The starting design was a nanobody (VHH) modelled against peptidoglycan-associated lipoprotein from Rhodospirillaceae, where it sat mainly over one helix and the loop that follows it.

Target: MRSALLVVLCLLASACTPEAGDELIHREPPVQPQRGQATEEYNHGPGDRVFFATDQSDLSEEARRTLERQARFLAFYPSIKVQIEGHADERGTREYNLALGQRRAEAVQTYLIALGVGAGRLSLVSYGKERPAALGSGDAIWRQNRRAVSLFILDASVPKNILPGYPR

Starting design: QVQLQESGGGLVEAGGSLRLSCLGSGLTSIIFAMGWFRQAPGKEREFVASIELGSGSTNYADSVKGRFTISRDNAKNTVYLQMSSLKPEDTAVYYCAGLTPGFEFVWGQGTQVTVSS

This is the structural model for those sequences.
């Protein structure tokens, strides 16, 4: 009796579905894990943003935990600088929200400095309500816009795959 | 759990050399970067050097660039700090640290380095 040969023929036709609207992206994958590496969490970084209550610039417990992770990441990669963007939701004047965004960015800066991040590594900008993360109105939208965003600025000495998906 | 144990500390004359080792044990597969921090008496703990365990990419504090070299041996779960041209200012307790996927530190117990003038 001849044994049936189990040959799994992979049809290449499944690779013919183009991704609509996507730019040609030349991403390097994360470094494949060797012993002692967990690349999936590494691919998402320590978290890049914190959120605020209406008209507030104080840091919640969740916000402080995120910034503590950022500070630990920054401690291992001392050449990374951070631009801290302050944002607000649509309500109120442009001037009011610009000032509120500034106070939110300052709260993040102050906390990162207290965690040991050198002040020279941090820069601030407020966009007020001019750069919403979510468009529209209503509480669900506004809570996404009341935020401070840490933009990690890599230099040529930092491996490009440290923050996969981070804009180049 | 992950545990880190430093070794190789001691007394050395200024201008001398010393090699620190950090041995990882337990669930070390979750550590993606390791490094060295130091704390001198009355000072805050400061960064010295780090290495990404996958890529081998390294970082150094400005105060140690050109004098210290961090390296790894992934097969032995060990990271080394080769210290050369030691100065009295390098006197500190040296701590090994591992960075987990949650961006939490795992710390060693520390090893004393004393540089005599």
């Amino acid at each position: 009796m001849r044994s049936a040969l189990l040959v799994v023929l992979c049809l290449l036709a499944s690779a013919c579905t183009p991704e609509a609207g996507d730019e040609l992206i030349h991403r390097e994958p994360p470094v494949q894990p060797q012993r002692g590496q967990a690349t999936e969490e590494y691919n998402h970084g320590p978290g890049d943003r914190v959120f605020f209550a209406t008209d507030q610039s104080d840091l919640s417990e969740e916000a402080r935990r995120t910034l503590e992770r950022q500070a630990r990441f920054l401690a291992f990669y001392p050449s990374i600088k951070v631009q801290i963007e302050g944002h607000a939701d649509e309500r109120g004047t442009r001037e009011y929200n610009l000032a509120l965004g500034q106070r939110r960015a300052e709260a993040v800066q102050t906390y990162l400095i207290a965690l040991g991040v050198g002040a020279g590594r941090l820069s601030l900008v407020s966009y007020g309500k001019e750069r919403p993360a979510a468009l529209g109105s209503g509480d669900a939208i506004w809570r996404q816009n009341r935020r401070a965003v840490s933009l990690f600025i890599l230099d040529a000495s930092v491996p490009k795959n440290i923050l996969p998906g981070y804009p180049r | 759990q992950v545990q880190l144990q430093e070794s190789g500390g001691g007394l050395v004359e200024a201008g001398g050399s010393l090699r620190l080792s950090c041995l990882g044990s337990g669930l070390t597969s979750i550590i993606f970067a390791m490094g060295w921090f130091r704390q001198a008496p009355g000072k805050e703990r400061e960064f010295v050097a780090s290495i990404e365990l996958g890529s081998g990419s390294t970082n150094y504090a400005d105060s140690v660039k050109g004098r210290f070299t961090i390296s790894r041996d992934n097969a032995k779960n060990t990271v080394y700090l080769q210290m050369s041209s030691l100065k009295p200012e390098d006197t500190a307790v040296y701590y090994c640290a591992g960075l987990t996927p949650g961006f939490e530190f795992v710390w060693g117990q520390g090893t004393q380095v004393t540089v005599s003038s």

Residues are numbered sequentially along each chain, not by an antibody scheme. All structures here were computed, and every verdict on binding comes from calculated interface scores, not experiments.

The target's Phe76 lay at the centre, surrounded by binder residues Ala33, Phe37, Phe47, Ser50, Ala97, Leu99 and Phe105. Its backbone made hydrogen bonds with Ser50 and Asn59 of CDR2. From CDR3, Phe103 rested against target Gly45, Pro46, Arg69 and Phe73, while its backbone hydrogen-bonded to Arg72. Binder Glu104 formed a salt bridge with the same arginine.

## Candidate 1: F103D

With F103D in CDR3, the candidate was far inferior by the score to the starting design, which remained the baseline. It could not be placed reliably on the target. A short, charged aspartate probably cannot replace a ring lying against target Pro46 and Phe73, even with Arg69 nearby.

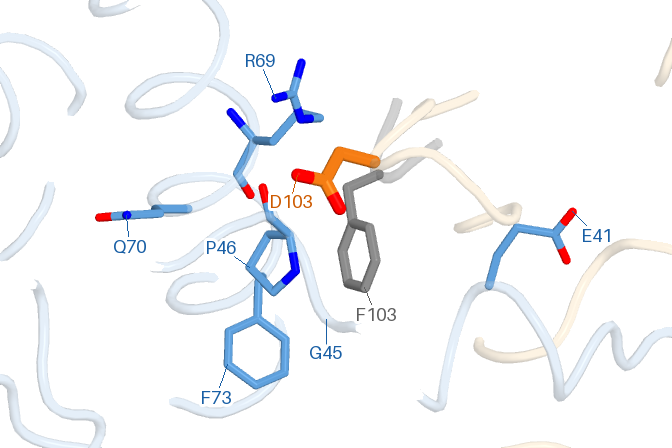
F103D laid onto the earlier pose, with the old side chain gray, the new one orange and target residues, including Pro46, Arg69 and Phe73, blue. The close-ups each come from a single predicted structure, whose polar contacts are dashed; the description keeps to bonds found in a majority of the models.

## Candidate 2: N59Y

The CDR2 mutation N59Y scored about level with the baseline and was not kept. In a shifted pose, tyrosine still lay against target Tyr77 and Pro78, but hydrogen-bonded to the backbone of Ser157 instead of Phe76. Binder Glu52 gained a bond to target Tyr77. These exchanges apparently balanced out.

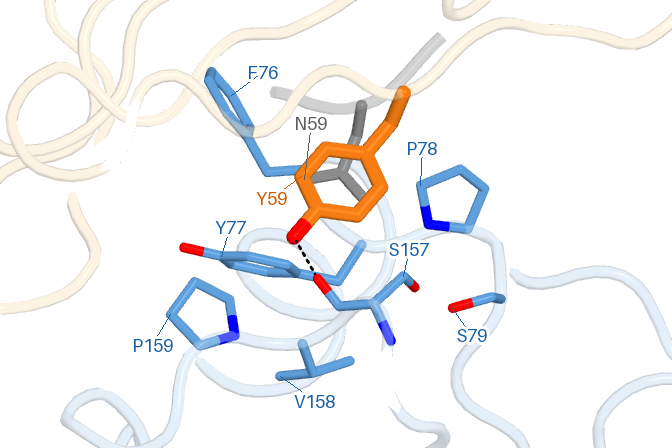
N59Y beside target Phe76, Tyr77, Pro78 and Ser157.

## Candidate 3: G102D

G102D, in CDR3, left the score essentially unchanged and was set aside. Although the pose moved, aspartate only grazed target Arg69, as glycine had, and the added charge formed no salt bridge.

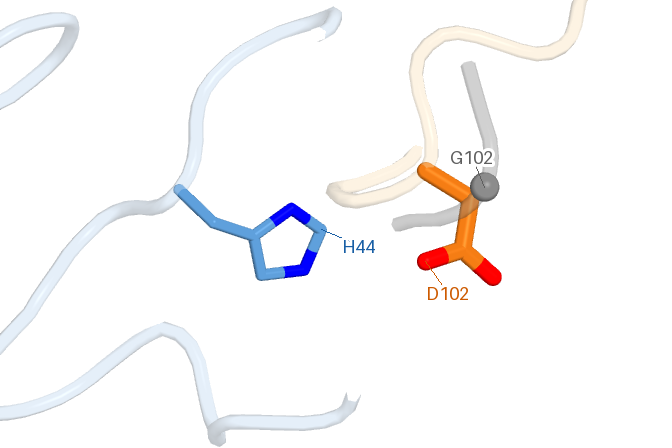
G102D with target His44.

## Candidate 4: A33F

A33F, in CDR1, was far inferior by the score, so the baseline stood. Alanine had touched target Phe76, whereas the candidate had no dependable pose. The space beside that ring was probably too tight for a second one.

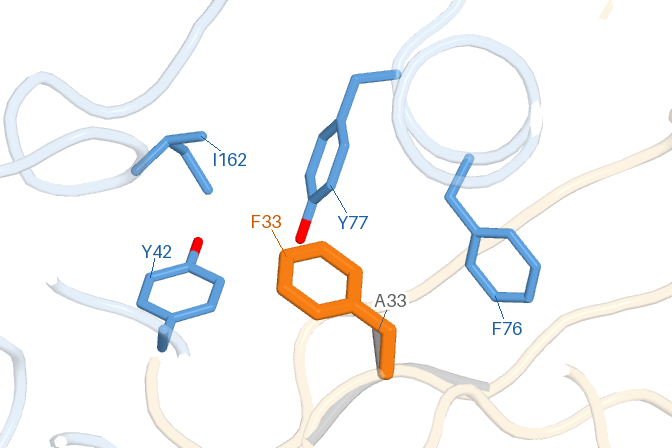
A33F laid onto the earlier pose, near target Phe76 and Tyr77.

## Candidate 5: P101Y

The CDR3 mutation P101Y proved far superior by the score and entered the baseline. Proline had leaned on target Glu41, yet tyrosine held no consistent contact. The pose shifted, and binder Phe32 reached target Tyr77. Removing proline's backbone constraint may have let the loop settle differently, but the new side chain's contacts do not explain the gain.

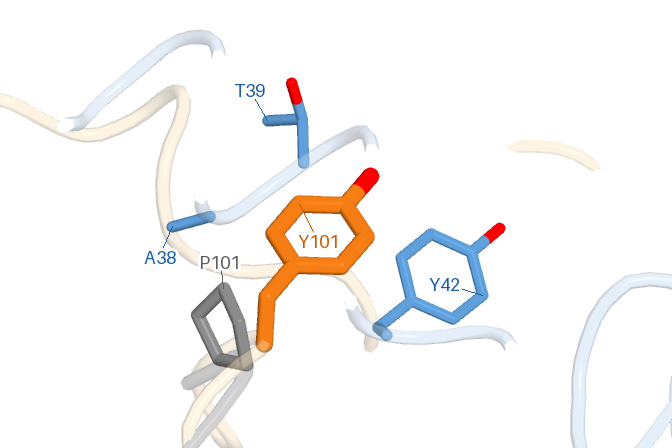
P101Y near target Ala38, Thr39 and Tyr42, with the old binder laid onto the new pose.

## Candidate 6: Y101H

Y101H was comparable to the baseline by the score, and tyrosine stayed. Unlike tyrosine, histidine settled against target Glu41 and Tyr42. The pose moved, bringing binder Ala97 onto target Phe76 but costing contacts from binder Phe32, Phe47 and Asn59. The earlier gain therefore seems not to have required tyrosine specifically.

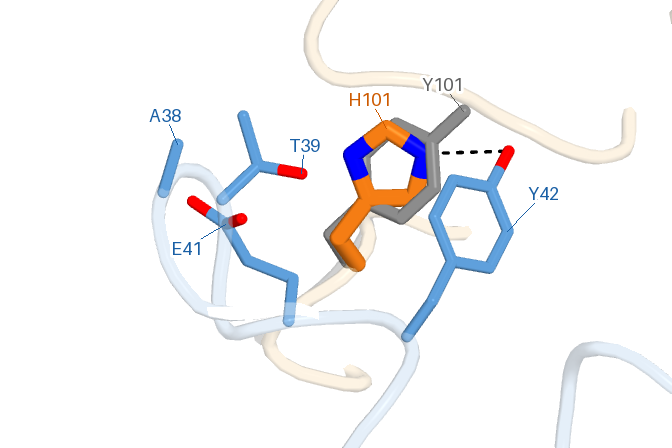
Y101H beside target Glu41 and Tyr42.

## Candidate 7: L99W

L99W in CDR3 made the design far inferior by the score and was dropped. Leucine had flanked target Phe76, and with tryptophan no convincing placement emerged. As at binder position 33, added bulk probably crowded that ring.

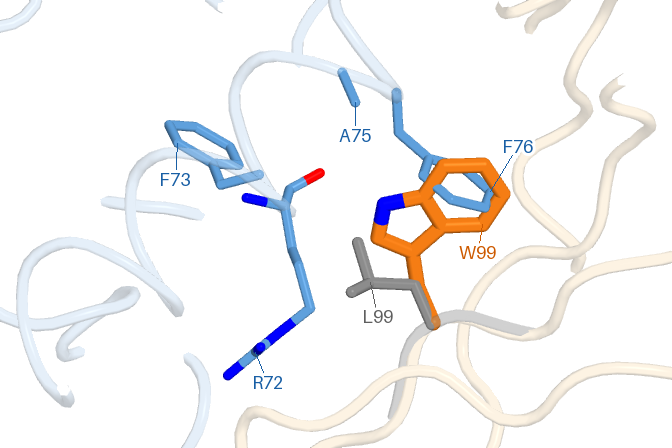
L99W laid onto the earlier pose, near target Arg72, Phe73 and Phe76.

## Candidate 8: I30R, I31L, Y101R

Together, I30R and I31L in CDR1 and Y101R in CDR3 were inferior by the score, and none was retained. These positions had no stable target contact before or after. Elsewhere, binder Asn59 lost its bond to the target's Phe76 backbone, while CDR2 gained contacts with target Pro159 and Asn161. Neither a clear cause nor a responsible mutation can be singled out.

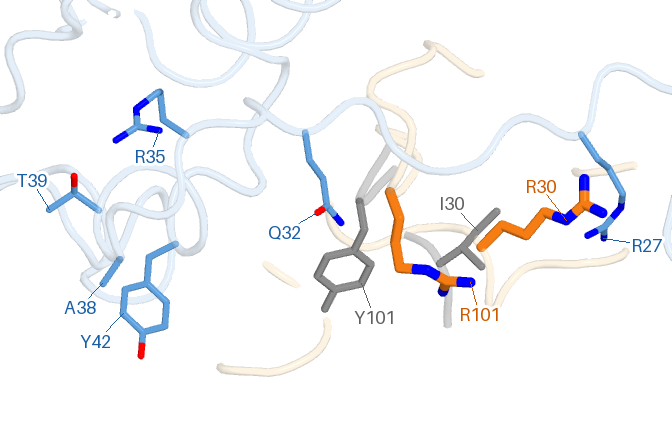
Y101R and I30R with target residues including Arg27, Arg35 and Tyr42.

## Candidate 9: S50L, E52V, S57H

The CDR2 combination of S50L, E52V and S57H was far inferior by the score and was discarded. Ser50 had bonded to the target's Phe76 backbone, Glu52 had touched target Pro159, and Ser57 had brushed target Ser157. The candidate yielded no trustworthy pose, and by itself could not show which mutation mattered.

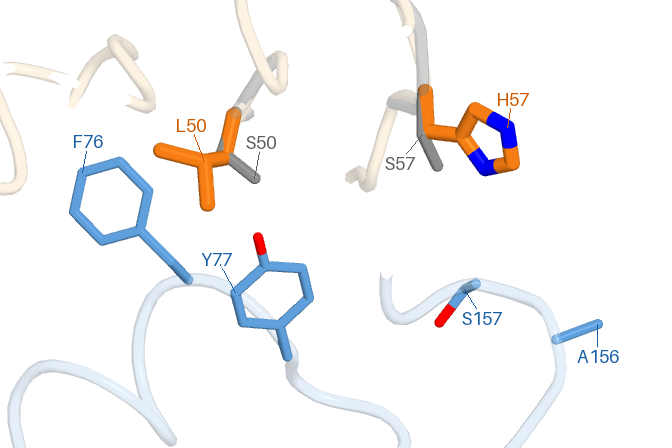
S50L and S57H laid onto the earlier pose, near target Phe76, Tyr77 and Ser157.

## Candidate 10: S50L

S50L alone was also far inferior by the score, leaving the baseline unchanged. Again the binder could not be placed with confidence, so this mutation was enough to reproduce the previous loss. Leucine lacks serine's hydroxyl and is larger, so it probably both removed the hydrogen bond and crowded target Phe76.

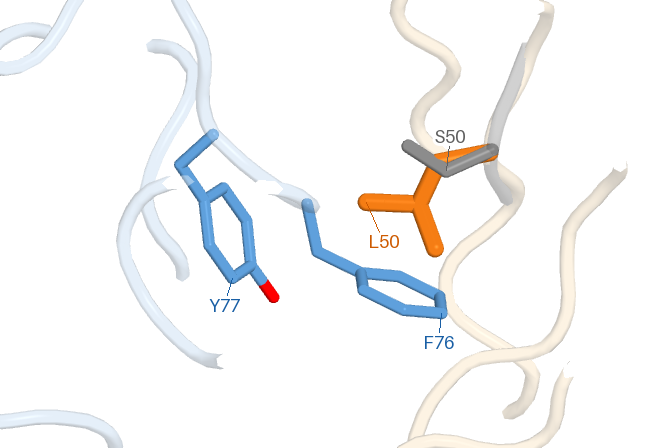
S50L laid onto the earlier pose, beside target Phe76 and Tyr77.

## Candidate 11: T28I, A33V, S55R

Combining T28I and A33V in CDR1 with S55R in CDR2 gave a candidate superior by the score, and all three were carried forward. Arg55 lay against target Asn161 and hydrogen-bonded to it, where serine had made no lasting contact. Val33 kept alanine's contact with target Phe76, and position 28 stayed unengaged. Binder Glu52 gained a bond to target Tyr77, while Asn59 lost its bond to target Phe76. Arginine's reach and valine's modest extra volume are both plausible contributors, but neither was tested alone.

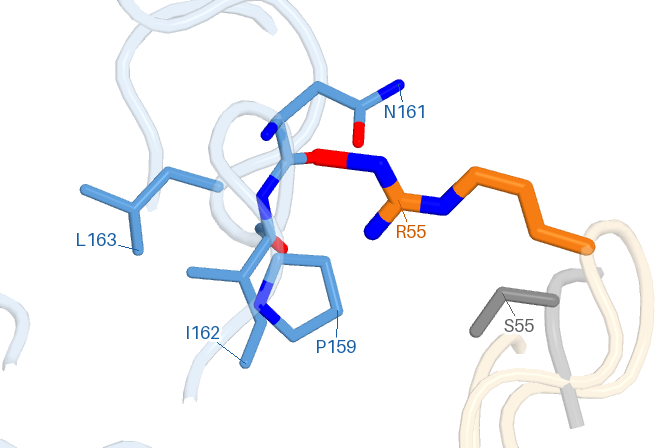
S55R near target Pro159, Asn161 and Ile162.

## Candidate 12: I31L, V33A, Y101P

I31L, V33A and Y101P were jointly far inferior by the score and were not adopted. Position 31 still made no regular contact, and Ala33 still met target Phe76. In a shifted pose, Pro101 only skimmed target Tyr42, against which Tyr101 had by then settled. Proline is the likeliest cause given candidate 5, though the other mutations may have contributed.

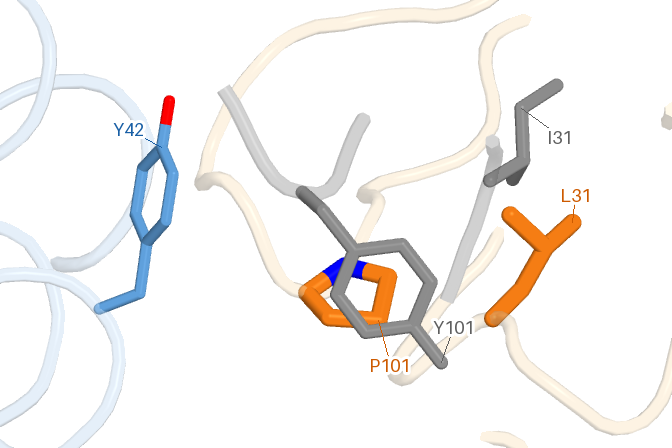
Y101P and I31L with target Tyr42.

## Candidate 13: F105D

By the score, F105D in CDR3 roughly tied with the baseline, which was retained. Phenylalanine had touched target Arg72 and Phe76. Aspartate gave up Phe76 but stayed against Arg72 and formed a salt bridge with it, which may have offset the lost aromatic contact.

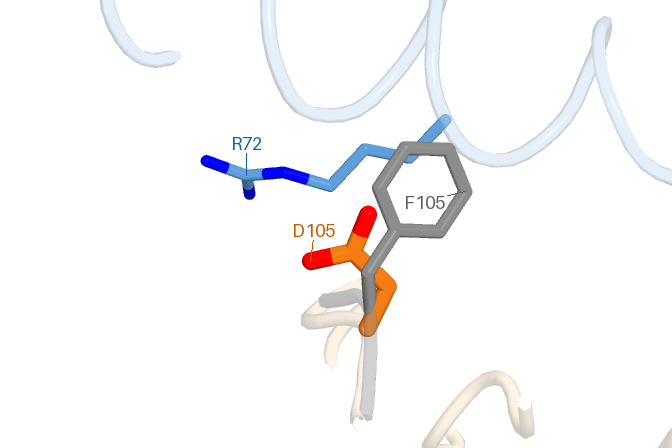
F105D beside target Arg72, with the old binder laid onto the new pose.

## Candidate 14: E52G

E52G in CDR2 was superior by the score and joined the baseline. Glycine gave up glutamate's hydrogen bond to target Tyr77 and made no persistent contact itself. However, binder Val33, Ser57 and Asn59 gained contacts with target Tyr77, Ser157 and Pro78, respectively. Removing the side chain may have let these residues draw closer.

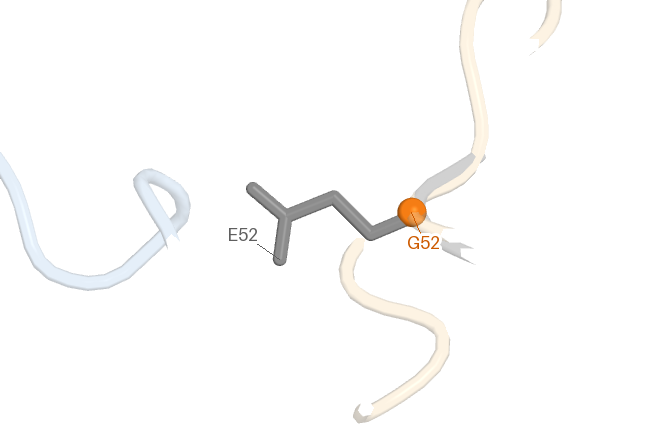
E52G with the old binder laid onto the new pose and no target residue near enough to draw.

## Candidate 15: L99D, Y101I, F103L

With L99D, Y101I and F103L in CDR3, the design was far inferior by the score and was rejected. No reliable pose remained. Leu99 had covered target Arg72, Phe73 and Phe76, while Tyr101 and Phe103 both met target Ile162. Burying a charge and removing two rings could each have hurt.

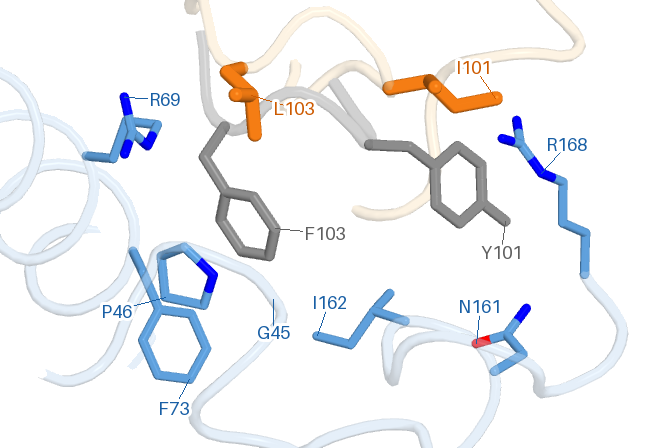
F103L and Y101I laid onto the earlier pose, near target Pro46, Phe73 and Ile162.

## Candidate 16: F103L

On its own, F103L was far inferior by the score, so phenylalanine stayed. Leucine kept the backbone bond to target Arg72 and the contacts with Arg69 and Phe73, and reached Pro164, but lost Gly45, Pro46 and Ile162. As the pose moved, binder Asn59 and Tyr101 also lost contacts. Hydrophobicity alone seems insufficient here without a broad, flat ring.

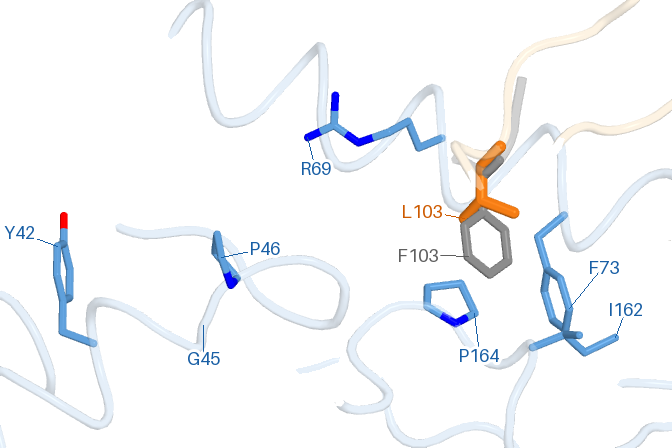
F103L among target Gly45, Pro46, Arg69, Phe73 and Pro164.

## Candidate 17: F103Y

F103Y scored on a par with the baseline and was not taken forward. Tyrosine preserved the contacts with target Gly45, Pro46, Arg69, Arg72 and Phe73, and added hydrogen bonds to Asn43 and the Ile162 backbone. The pose shifted, moving binder Tyr101 from target Ile162 to Ala38, Thr39 and Glu40. The ring appeared to be what counted, since the extra bonds brought no net gain.

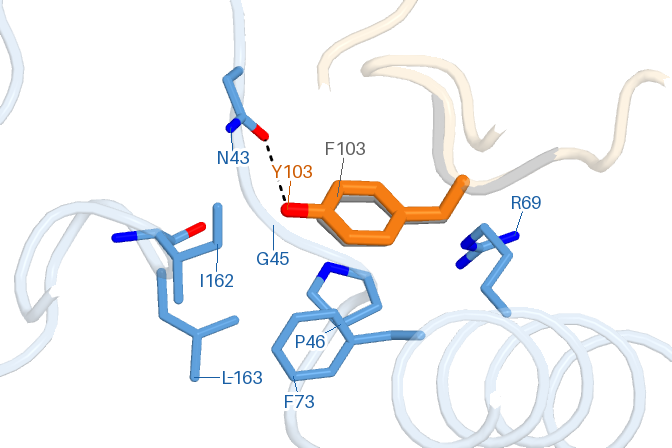
F103Y near target Asn43, Pro46, Phe73 and Ile162, with the old binder laid onto the new pose.

## The final design

The best design was candidate 14, carrying T28I, A33V, E52G, S55R and P101Y. It was far superior to the start by the score, and its interface was predicted with confidence.

Final design: QVQLQESGGGLVEAGGSLRLSCLGSGLISIIFVMGWFRQAPGKEREFVASIGLGRGSTNYADSVKGRFTISRDNAKNTVYLQMSSLKPEDTAVYYCAGLTYGFEFVWGQGTQVTVSS

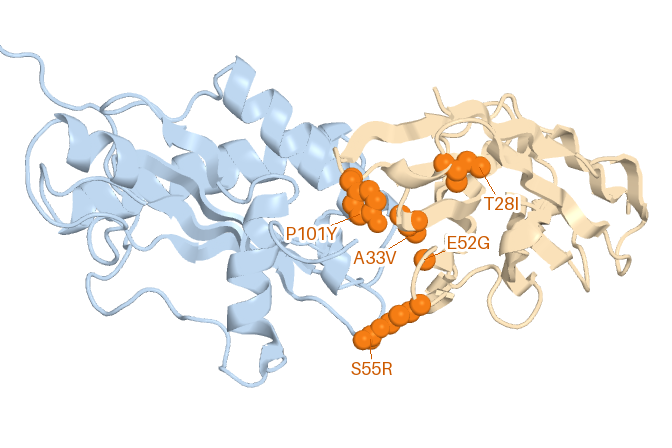
The final complex, with the target pale blue, the binder pale orange and side chains that differ from the start as orange spheres.

## What this target wants

The predictions favored a close hydrophobic enclosure of target Phe76, built from binder Val33, Phe37, Phe47, Leu99 and Phe105, with a small, polar Ser50 bonding to the target backbone. They also favored an aromatic ring, phenylalanine or tyrosine, at binder position 103, spanning target Gly45, Pro46, Arg69 and Phe73. Target Arg72 paired with binder Glu104, which was never varied, and also accepted aspartate at binder position 105.

Around this core, the predictions favored tyrosine or histidine at binder position 101 and glycine over glutamate at 52. Ile28, Val33 and Arg55 were supported only as a group. The binder choices to avoid, by the same predictions, were proline at 101, aspartate or leucine at 103, and bulky replacements around target Phe76: phenylalanine at 33, leucine at 50 or tryptophan at 99.